A binder for this site on DhaL, the ADP-binding subunit of the PEP-dependent dihydroxyacetone kinase from Christensenella sp., faced a problem of mixed chemistry. The target's helices presented methionine, leucine and aromatic side chains alongside charged and polar groups. Covering such a surface shelters hydrocarbon from water, but it can also strip polar atoms of their hydrogen bonds.

Target sequence: MGSAVPSTMGTLMASGLMSAGKALRGRETLDVRGQADFFQSFYEGVRALGKAEPGDKTFLDGLKPALDVIKEGLCSEQDTIPLAEAAAQAARQGYEGTLGMLAKHGRMAIRGEASRAYLDPGAAVAALLVRAWADQAAGG

The starting design was a 71-residue minibinder that met the site with its second and third helices and the loop between them.

Starting sequence: SIEEELEEMFEEQEEEAKEQNESSYVVFLRNLLKRFIKLFVEEDFDDEGLEEAAQQLMAFIEALKEAYESQ

Folding the sequences together gives this model.
Amino acid sequence: MGSAVPSTMGTLMASGLMSAGKALRGRETLDVRGQADFFQSFYEGVRALGKAEPGDKTFLDGLKPALDVIKEGLCSEQDTIPLAEAAAQAARQGYEGTLGMLAKHGRMAIRGEASRAYLDPGAAVAALLVRAWADQAAGG
Amino acid sequence: SIEEELEEMFEEQEEEAKEQNESSYVVFLRNLLKRFIKLFVEEDFDDEGLEEAAQQLMAFIEALKEAYESQ
Repeated sequence: MGSAVPSTMGTLMASGLMSAGKALRGRETLDVRGQADFFQSFYEGVRALGKAEPGDKTFLDGLKPALDVIKEGLCSEQDTIPLAEAAAQAARQGYEGTLGMLAKHGRMAIRGEASRAYLDPGAAVAALLVRAWADQAAGG
Repeated sequence: SIEEELEEMFEEQEEEAKEQNESSYVVFLRNLLKRFIKLFVEEDFDDEGLEEAAQQLMAFIEALKEAYESQ
């Protein structure tokens, strides 16, 4: 019986985007705090439905370091441009840090120990998403 | 292509947003996704990495369509 939970990343991301939409409902403008709320709500929605955690070699390993930077920057009232840039750098470092991790989910997990030799492409996608945010904040 | 389908989807959502005076959330997502796609195309993945990353991109796009339809 030992069934694996189906890996339907689209369903998880839809949960995240719907959570973010609920959190941002009714906002007339979307300042840096609102944009940060988007990333946090998206992350939480994905986690609420899925089983992956940081360290499992998934796109969360790119996104979580960025969230940590965003949370710290909001607490210290950092300006948007340097905050988003720091978040993008943290996400990229998180992606680079997936080298050596054992993949626990998805197609990469089929490789077993061999998965440690590769960077996680999903974490790269997360890093690109945060980089897109930083470029948008800088006016590109 | 996926890029063309996405642009059509956003054009339709922009028309509906203008008619309904839609939220800053939709504007934020549209602009973010445009930049994201540009960066994705420019990222230098190897063949296996590209396949996996493209699946993640497609999952995000489908999730975005579902979220818009559920509003």

Each variant was made from the best design so far and compared with it, and its substitutions were kept only if predicted affinity was higher. All structures and binding effects described here came from computation and would have to be checked by experiment.

## Variant 1: positions 43 and 66

With alanine in place of Glu43 and glutamine in place of Glu66, the binder's predicted affinity was lower. Glu43, in the loop, had formed a salt bridge with the target's Arg92 and rested against its Leu128. Alanine had no charge to offer and scarcely reached the leucine. Position 66 only grazed the target in either form, so the loop substitution was the likelier cause.

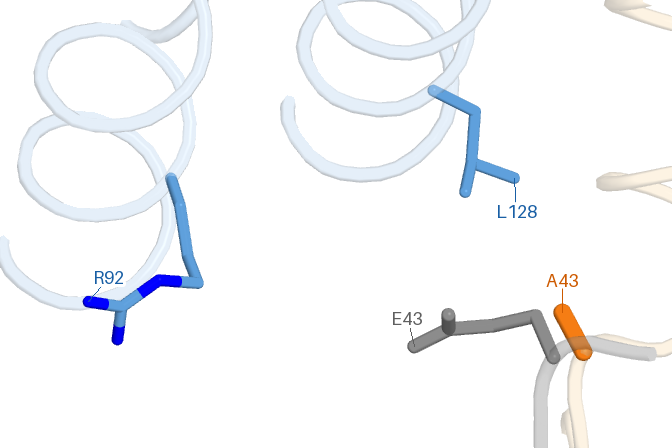
Alanine (new side chain, orange) in place of the binder's Glu43 (old side chain, gray), with target Arg92 and Leu128 in blue. These views use one predicted model apiece and draw its polar contacts as dashes; the description keeps to bonds found in a majority of the models.

## Variant 2: positions 35 and 70

Tyrosine in place of Arg35, together with glycine in place of Ser70, left predicted affinity about the same. On the second helix, tyrosine lay against target Ala132, Asp135 and Gln136 as arginine had, suggesting that a positive charge was dispensable there. Glycine gave up only a glancing contact with target Met18. The starting design was retained.

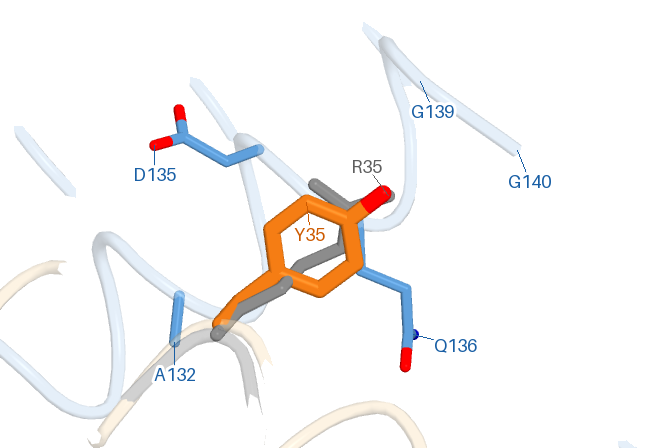
Tyrosine in place of the binder's Arg35, near target Ala132, Asp135 and Gln136.

## Variant 3: position 56

Methionine in place of Gln56 gave higher predicted affinity. The glutamine, on the third helix, had only skimmed a largely nonpolar patch, whereas methionine settled against target Met13, Phe42, Phe59 and Val125. A flexible thioether probably suited these neighbors better than an amide, which is costly to remove from water. Although the binder's Glu43 lost its salt bridge, this variant became the best design so far.

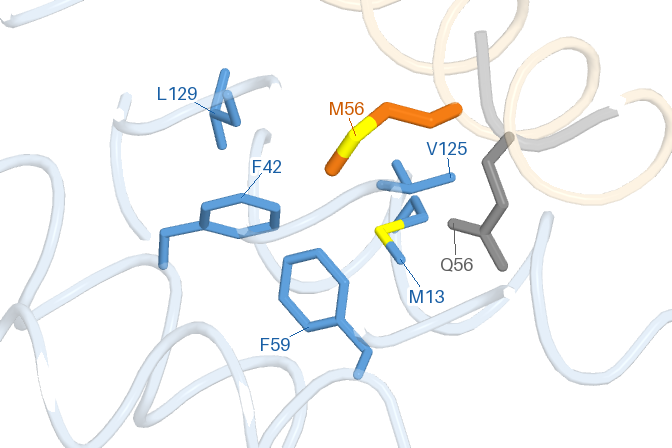
Methionine in place of Gln56, with the old binder laid onto the new pose beside target Met13, Phe42, Phe59 and Val125.

## Variant 4: positions 45 and 66

Asparagine in place of Phe45 and aspartate in place of Glu66 lowered predicted affinity. The loop phenylalanine had leaned on target Leu128, while the smaller, polar asparagine found no lasting contact. Position 66 brushed target Met18 before and after, which pointed to the missing ring as the more probable explanation.

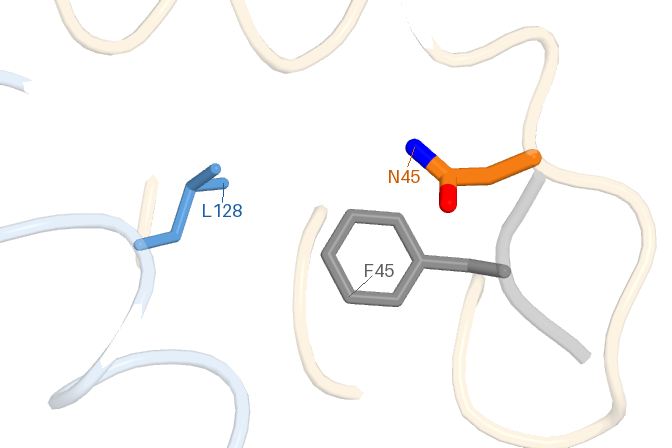
Asparagine in place of the binder's Phe45, with target Leu128.

## Variant 5: positions 29 and 60

Phenylalanine in place of Leu29, combined with tyrosine in place of Phe60, made predicted affinity much lower. The new ring at 29 kept contact with target Phe38 and reached target Leu17. Tyrosine, on the third helix, also touched that leucine but lost target Leu129. Crowding or a poorly accommodated hydroxyl could have been responsible, but the two effects were not separated.

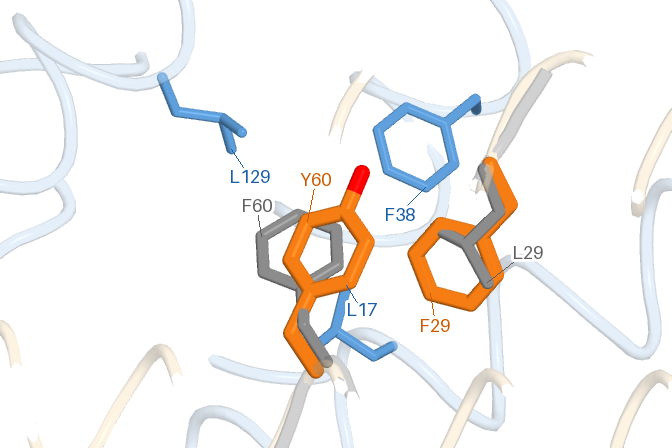
Tyrosine in place of the binder's Phe60 and phenylalanine in place of its Leu29, with target Leu17, Phe38 and Leu129.

## Variant 6: positions 35 and 63

With lysine in place of Arg35 and glutamine in place of Ala63, predicted affinity was higher, and both were carried forward. Lysine preserved arginine's contacts, including a hydrogen bond to the backbone of target Gly140, and glutamine lay against target Leu17 as alanine had. Elsewhere, the binder's Phe28 gained target Gln136, while its Met56 lost target Phe59. These small shifts did not explain the improvement.

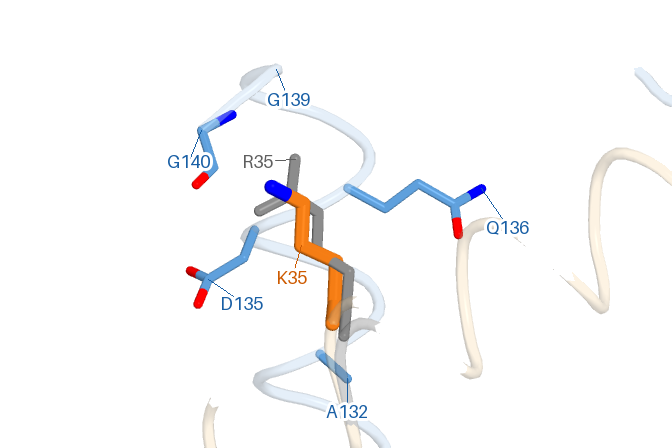
Lysine in place of the binder's Arg35, with target Ala132, Asp135, Gln136 and Gly140.

## Variant 7: positions 31 and 55

A variant carrying lysine in place of Asn31 and methionine in place of Gln55 had lower predicted affinity. The glutamine, on the third helix, had hydrogen-bonded to the backbone of target Met9 and Gly10. Methionine touched the glycine but did not replace those bonds, a plausible source of the decline. Position 31 stayed against target Gln136.

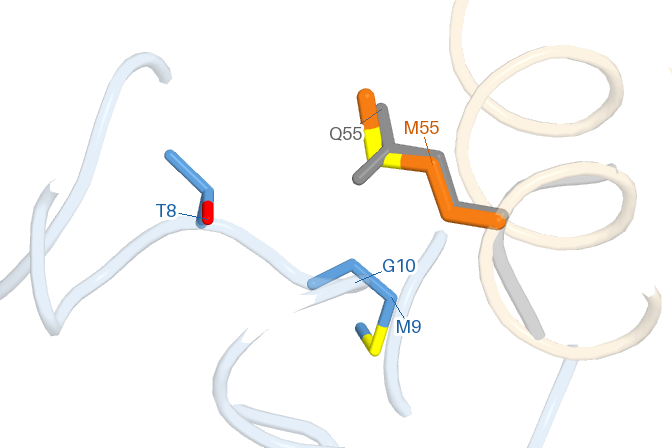
Methionine in place of the binder's Gln55, beside target Thr8, Met9 and Gly10.

## Variant 8: positions 32 and 56

Asparagine in place of Leu32 and tyrosine in place of Met56 gave much lower predicted affinity, and no binding arrangement could be modelled reliably. Leu32, on the second helix, had nestled among target Phe38, Leu129, Ala132 and Trp133, and Met56 had covered the patch around target Met13 and Val125. Both substitutions brought polar groups to nonpolar surfaces, and either might have disrupted the fit.

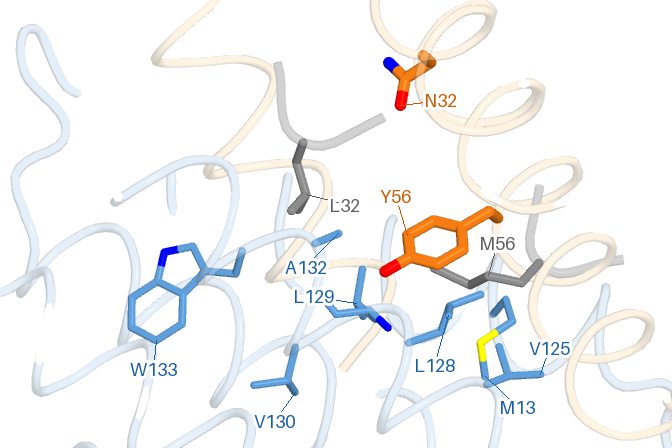
Asparagine in place of Leu32 and tyrosine in place of Met56, with the variant laid onto the earlier design's pose near target Met13, Val125, Leu129 and Trp133.

## Variant 9: positions 39 and 52

With methionine in place of Leu39 and leucine in place of Glu52, predicted affinity was essentially unchanged, and neither was kept. Methionine retained contact with target Leu128, Arg131 and Ala132 and extended to Asp135. Leucine met target Met9 and Pro121 as glutamate had, suggesting that this contact depended little on charge.

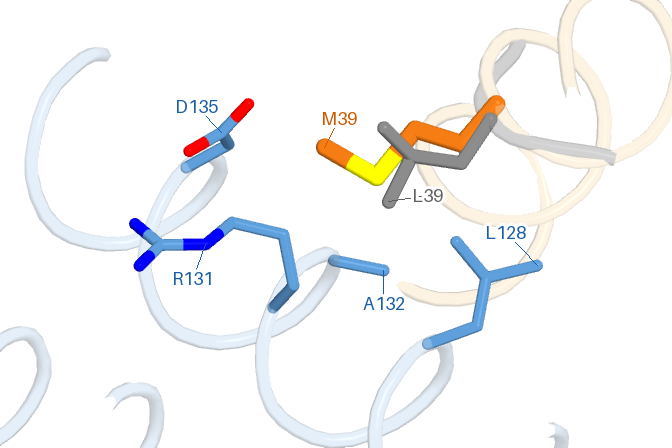
Methionine in place of the binder's Leu39, with target Leu128, Arg131, Ala132 and Asp135.

## Variant 10: positions 25 and 35

Histidine in place of Tyr25, along with arginine in place of Lys35, lowered predicted affinity sharply. Tyrosine, early in the second helix, had covered target Gly21, Leu24 and Phe38. The smaller, more polar histidine met only the target's Leu24 and Arg25. Arginine at 35 lost the hydrogen bond to target Gly140, but earlier designs had accommodated this residue, so histidine probably accounted for more of the drop.

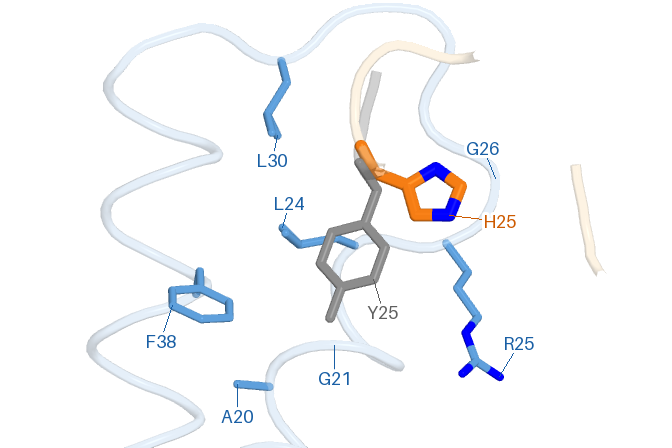
Histidine in place of the binder's Tyr25, among target Gly21, Leu24, Arg25 and Phe38.

## Variant 11: positions 28 and 59

For histidine in place of Phe28 and leucine in place of Ala59, predicted affinity was much lower, and the binder's placement became uncertain. Phe28 had fitted among target Leu30, Gln35, Phe38, Trp133 and Gln136, while Ala59 had sat against target Met13. Histidine may have been too polar for the first site, or leucine too bulky for the second.

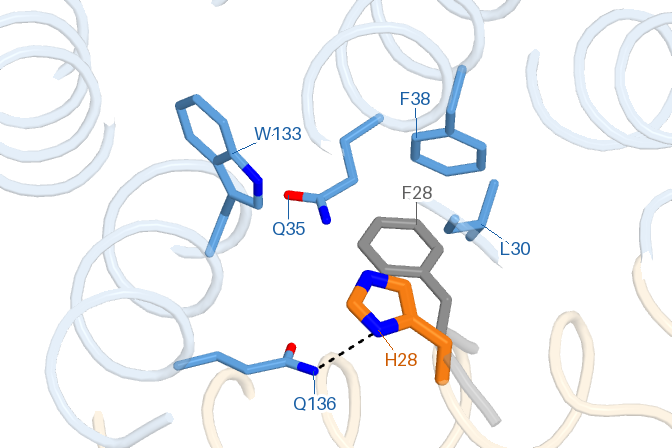
Histidine in place of the binder's Phe28, with target Leu30, Gln35, Phe38, Trp133 and Gln136.

## Variant 12: positions 24 and 56

Proline in place of Ser24 and tryptophan in place of Met56 produced higher predicted affinity, making this the best design so far. Tryptophan kept target Met13 and Val125 and exchanged Phe42 and Leu129 for Met9, Leu12 and Phe59. Its broad indole plausibly covered this patch more fully. Proline, at the start of the second helix where its ring is usually well tolerated, added contact with target Glu28. The binder's Glu43 also regained its salt bridge to target Arg92. Neither substitution could be credited alone.

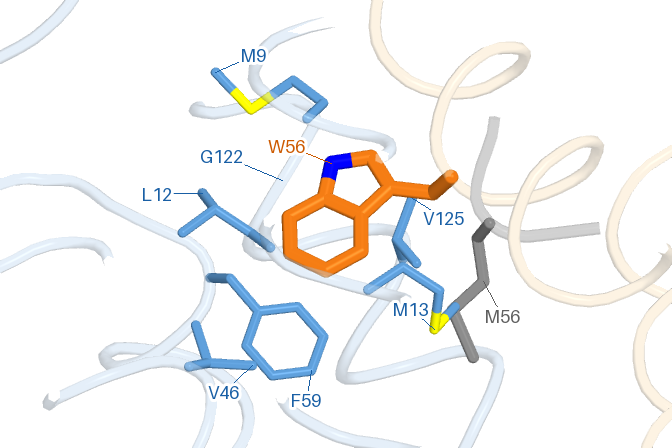
Tryptophan in place of the binder's Met56, among target Met9, Leu12, Met13, Phe59 and Val125.

## Variant 13: position 45

On its own, tyrosine in place of Phe45 made predicted affinity much lower. Phenylalanine had pressed against target Ala124 and Leu128, but tyrosine only grazed the leucine. The binder's Phe40 also lost that leucine, and its Glu43 lost the salt bridge. The added hydroxyl apparently fitted poorly against this nonpolar surface and unsettled the ring's neighbors.

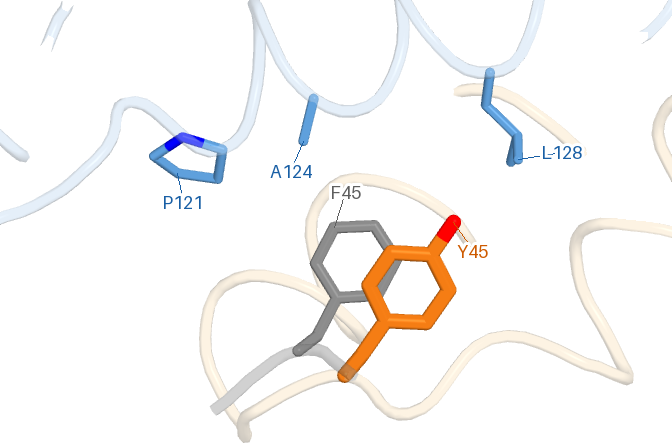
Tyrosine in place of the binder's Phe45, with target Pro121, Ala124 and Leu128.

## Variant 14: positions 39 and 56

Asparagine in place of Leu39 and methionine in place of Trp56 resulted in lower predicted affinity. Asparagine traded packing against target Arg131 and Ala132 for a hydrogen bond to Asp135. Methionine resumed its earlier contacts, giving up target Met9, Leu12 and Phe59. The new hydrogen bond seemingly did not repay the packing lost across the two positions.

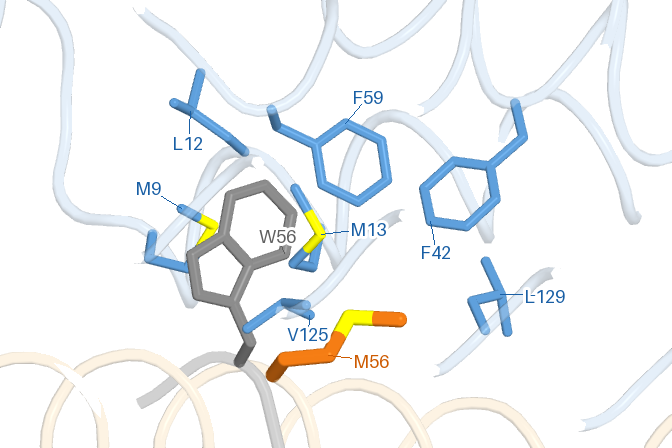
Methionine in place of the binder's Trp56, with target Met9, Leu12, Met13, Phe42, Phe59, Val125 and Leu129.

## Variant 15: positions 32 and 59

With alanine in place of Leu32 and glycine in place of Ala59, predicted affinity was far lower, and no dependable complex emerged. Alanine was probably too short to fill leucine's space beside target Phe38, Leu129 and Trp133. Glycine removed the methyl group facing target Gly10 and Met13 and may also have loosened the third helix.

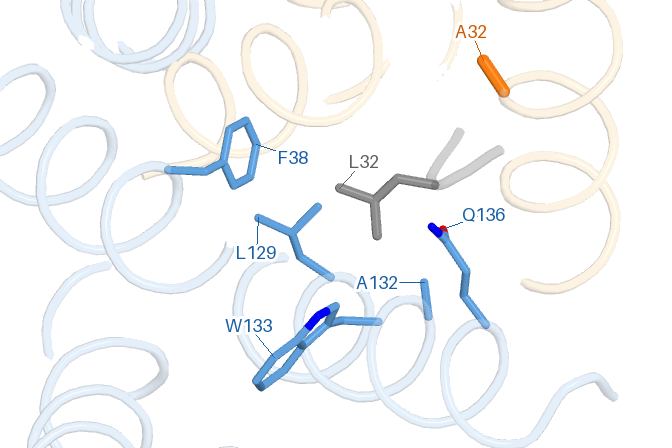
Alanine in place of Leu32, with the variant laid onto the earlier design's pose beside target Phe38, Leu129, Ala132 and Trp133.

## Variant 16: positions 29 and 60

Isoleucine in place of Leu29 and leucine in place of Phe60 lowered predicted affinity greatly. Isoleucine still met target Phe38, but leucine at 60 kept only target Leu17, losing Met13 and Leu129. The binder's Tyr25 also lost its hydrogen bond to the backbone of target Leu17. Position 60 seemed to need the ring's reach as well as its nonpolar character, though isoleucine may have contributed.

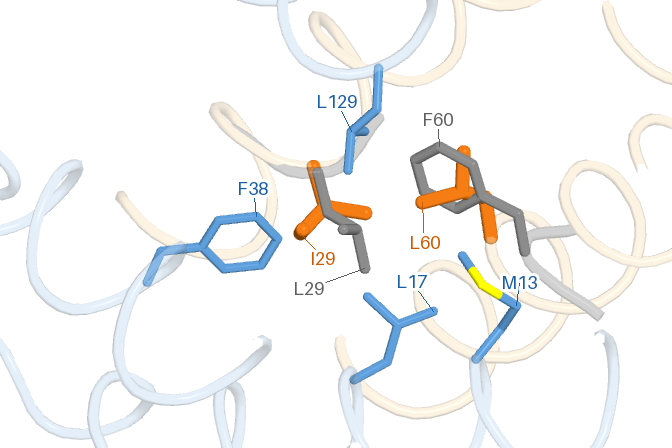
Leucine in place of the binder's Phe60 and isoleucine in place of its Leu29, with target Met13, Leu17, Phe38 and Leu129.

## Variant 17: positions 29 and 45

Pairing isoleucine in place of Leu29 with tyrosine in place of Phe45 gave much lower predicted affinity. Position 29 held its contact with target Phe38, while tyrosine hardly reached target Leu128 and the salt bridge to target Arg92 disappeared. Tyrosine alone had already caused a large drop, so this variant revealed little about isoleucine.

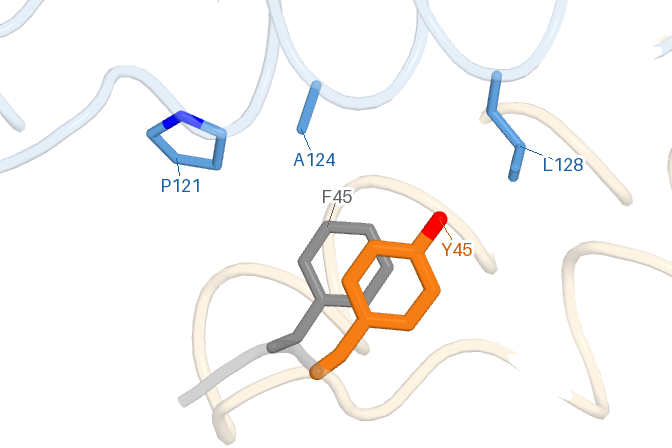
Tyrosine in place of the binder's Phe45, near target Pro121, Ala124 and Leu128.

## What the predictions favored

The best design overall was variant 12, with much higher predicted affinity than the start and a confidently modelled interface. It carried proline in place of Ser24, lysine in place of Arg35, tryptophan in place of Gln56 and glutamine in place of Ala63.

Final sequence: SIEEELEEMFEEQEEEAKEQNESPYVVFLRNLLKKFIKLFVEEDFDDEGLEEAAQWLMAFIEQLKEAYESQ

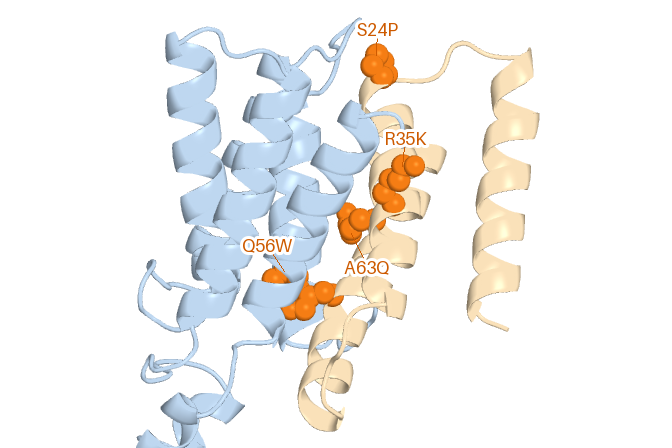
The final complex, with the target pale blue, the binder pale orange and side chains that differ from the start as orange spheres.

The predictions favored a closely fitted, largely nonpolar binder face: Tyr25, Phe28 and Leu32 around target Phe38, Phe45 on target Ala124 and Leu128, and Phe60 across target Met13, Leu17 and Leu129. Binder position 56 did best with a large hydrophobic side chain, methionine or, alongside Pro24, tryptophan. Around this core, the preferred binder kept Leu29, Leu39 and a small Ala59, with Glu43 pairing with target Arg92 and Gln55 bonding to the target's backbone. Binder positions 35 and 52 appeared more tolerant.

The predictions disfavored shrinking the core side chains or adding polar groups to them, even a single hydroxyl at position 45. That evidence was most direct at positions 45 and 56, where substitutions were tested alone, and elsewhere rested on paired changes.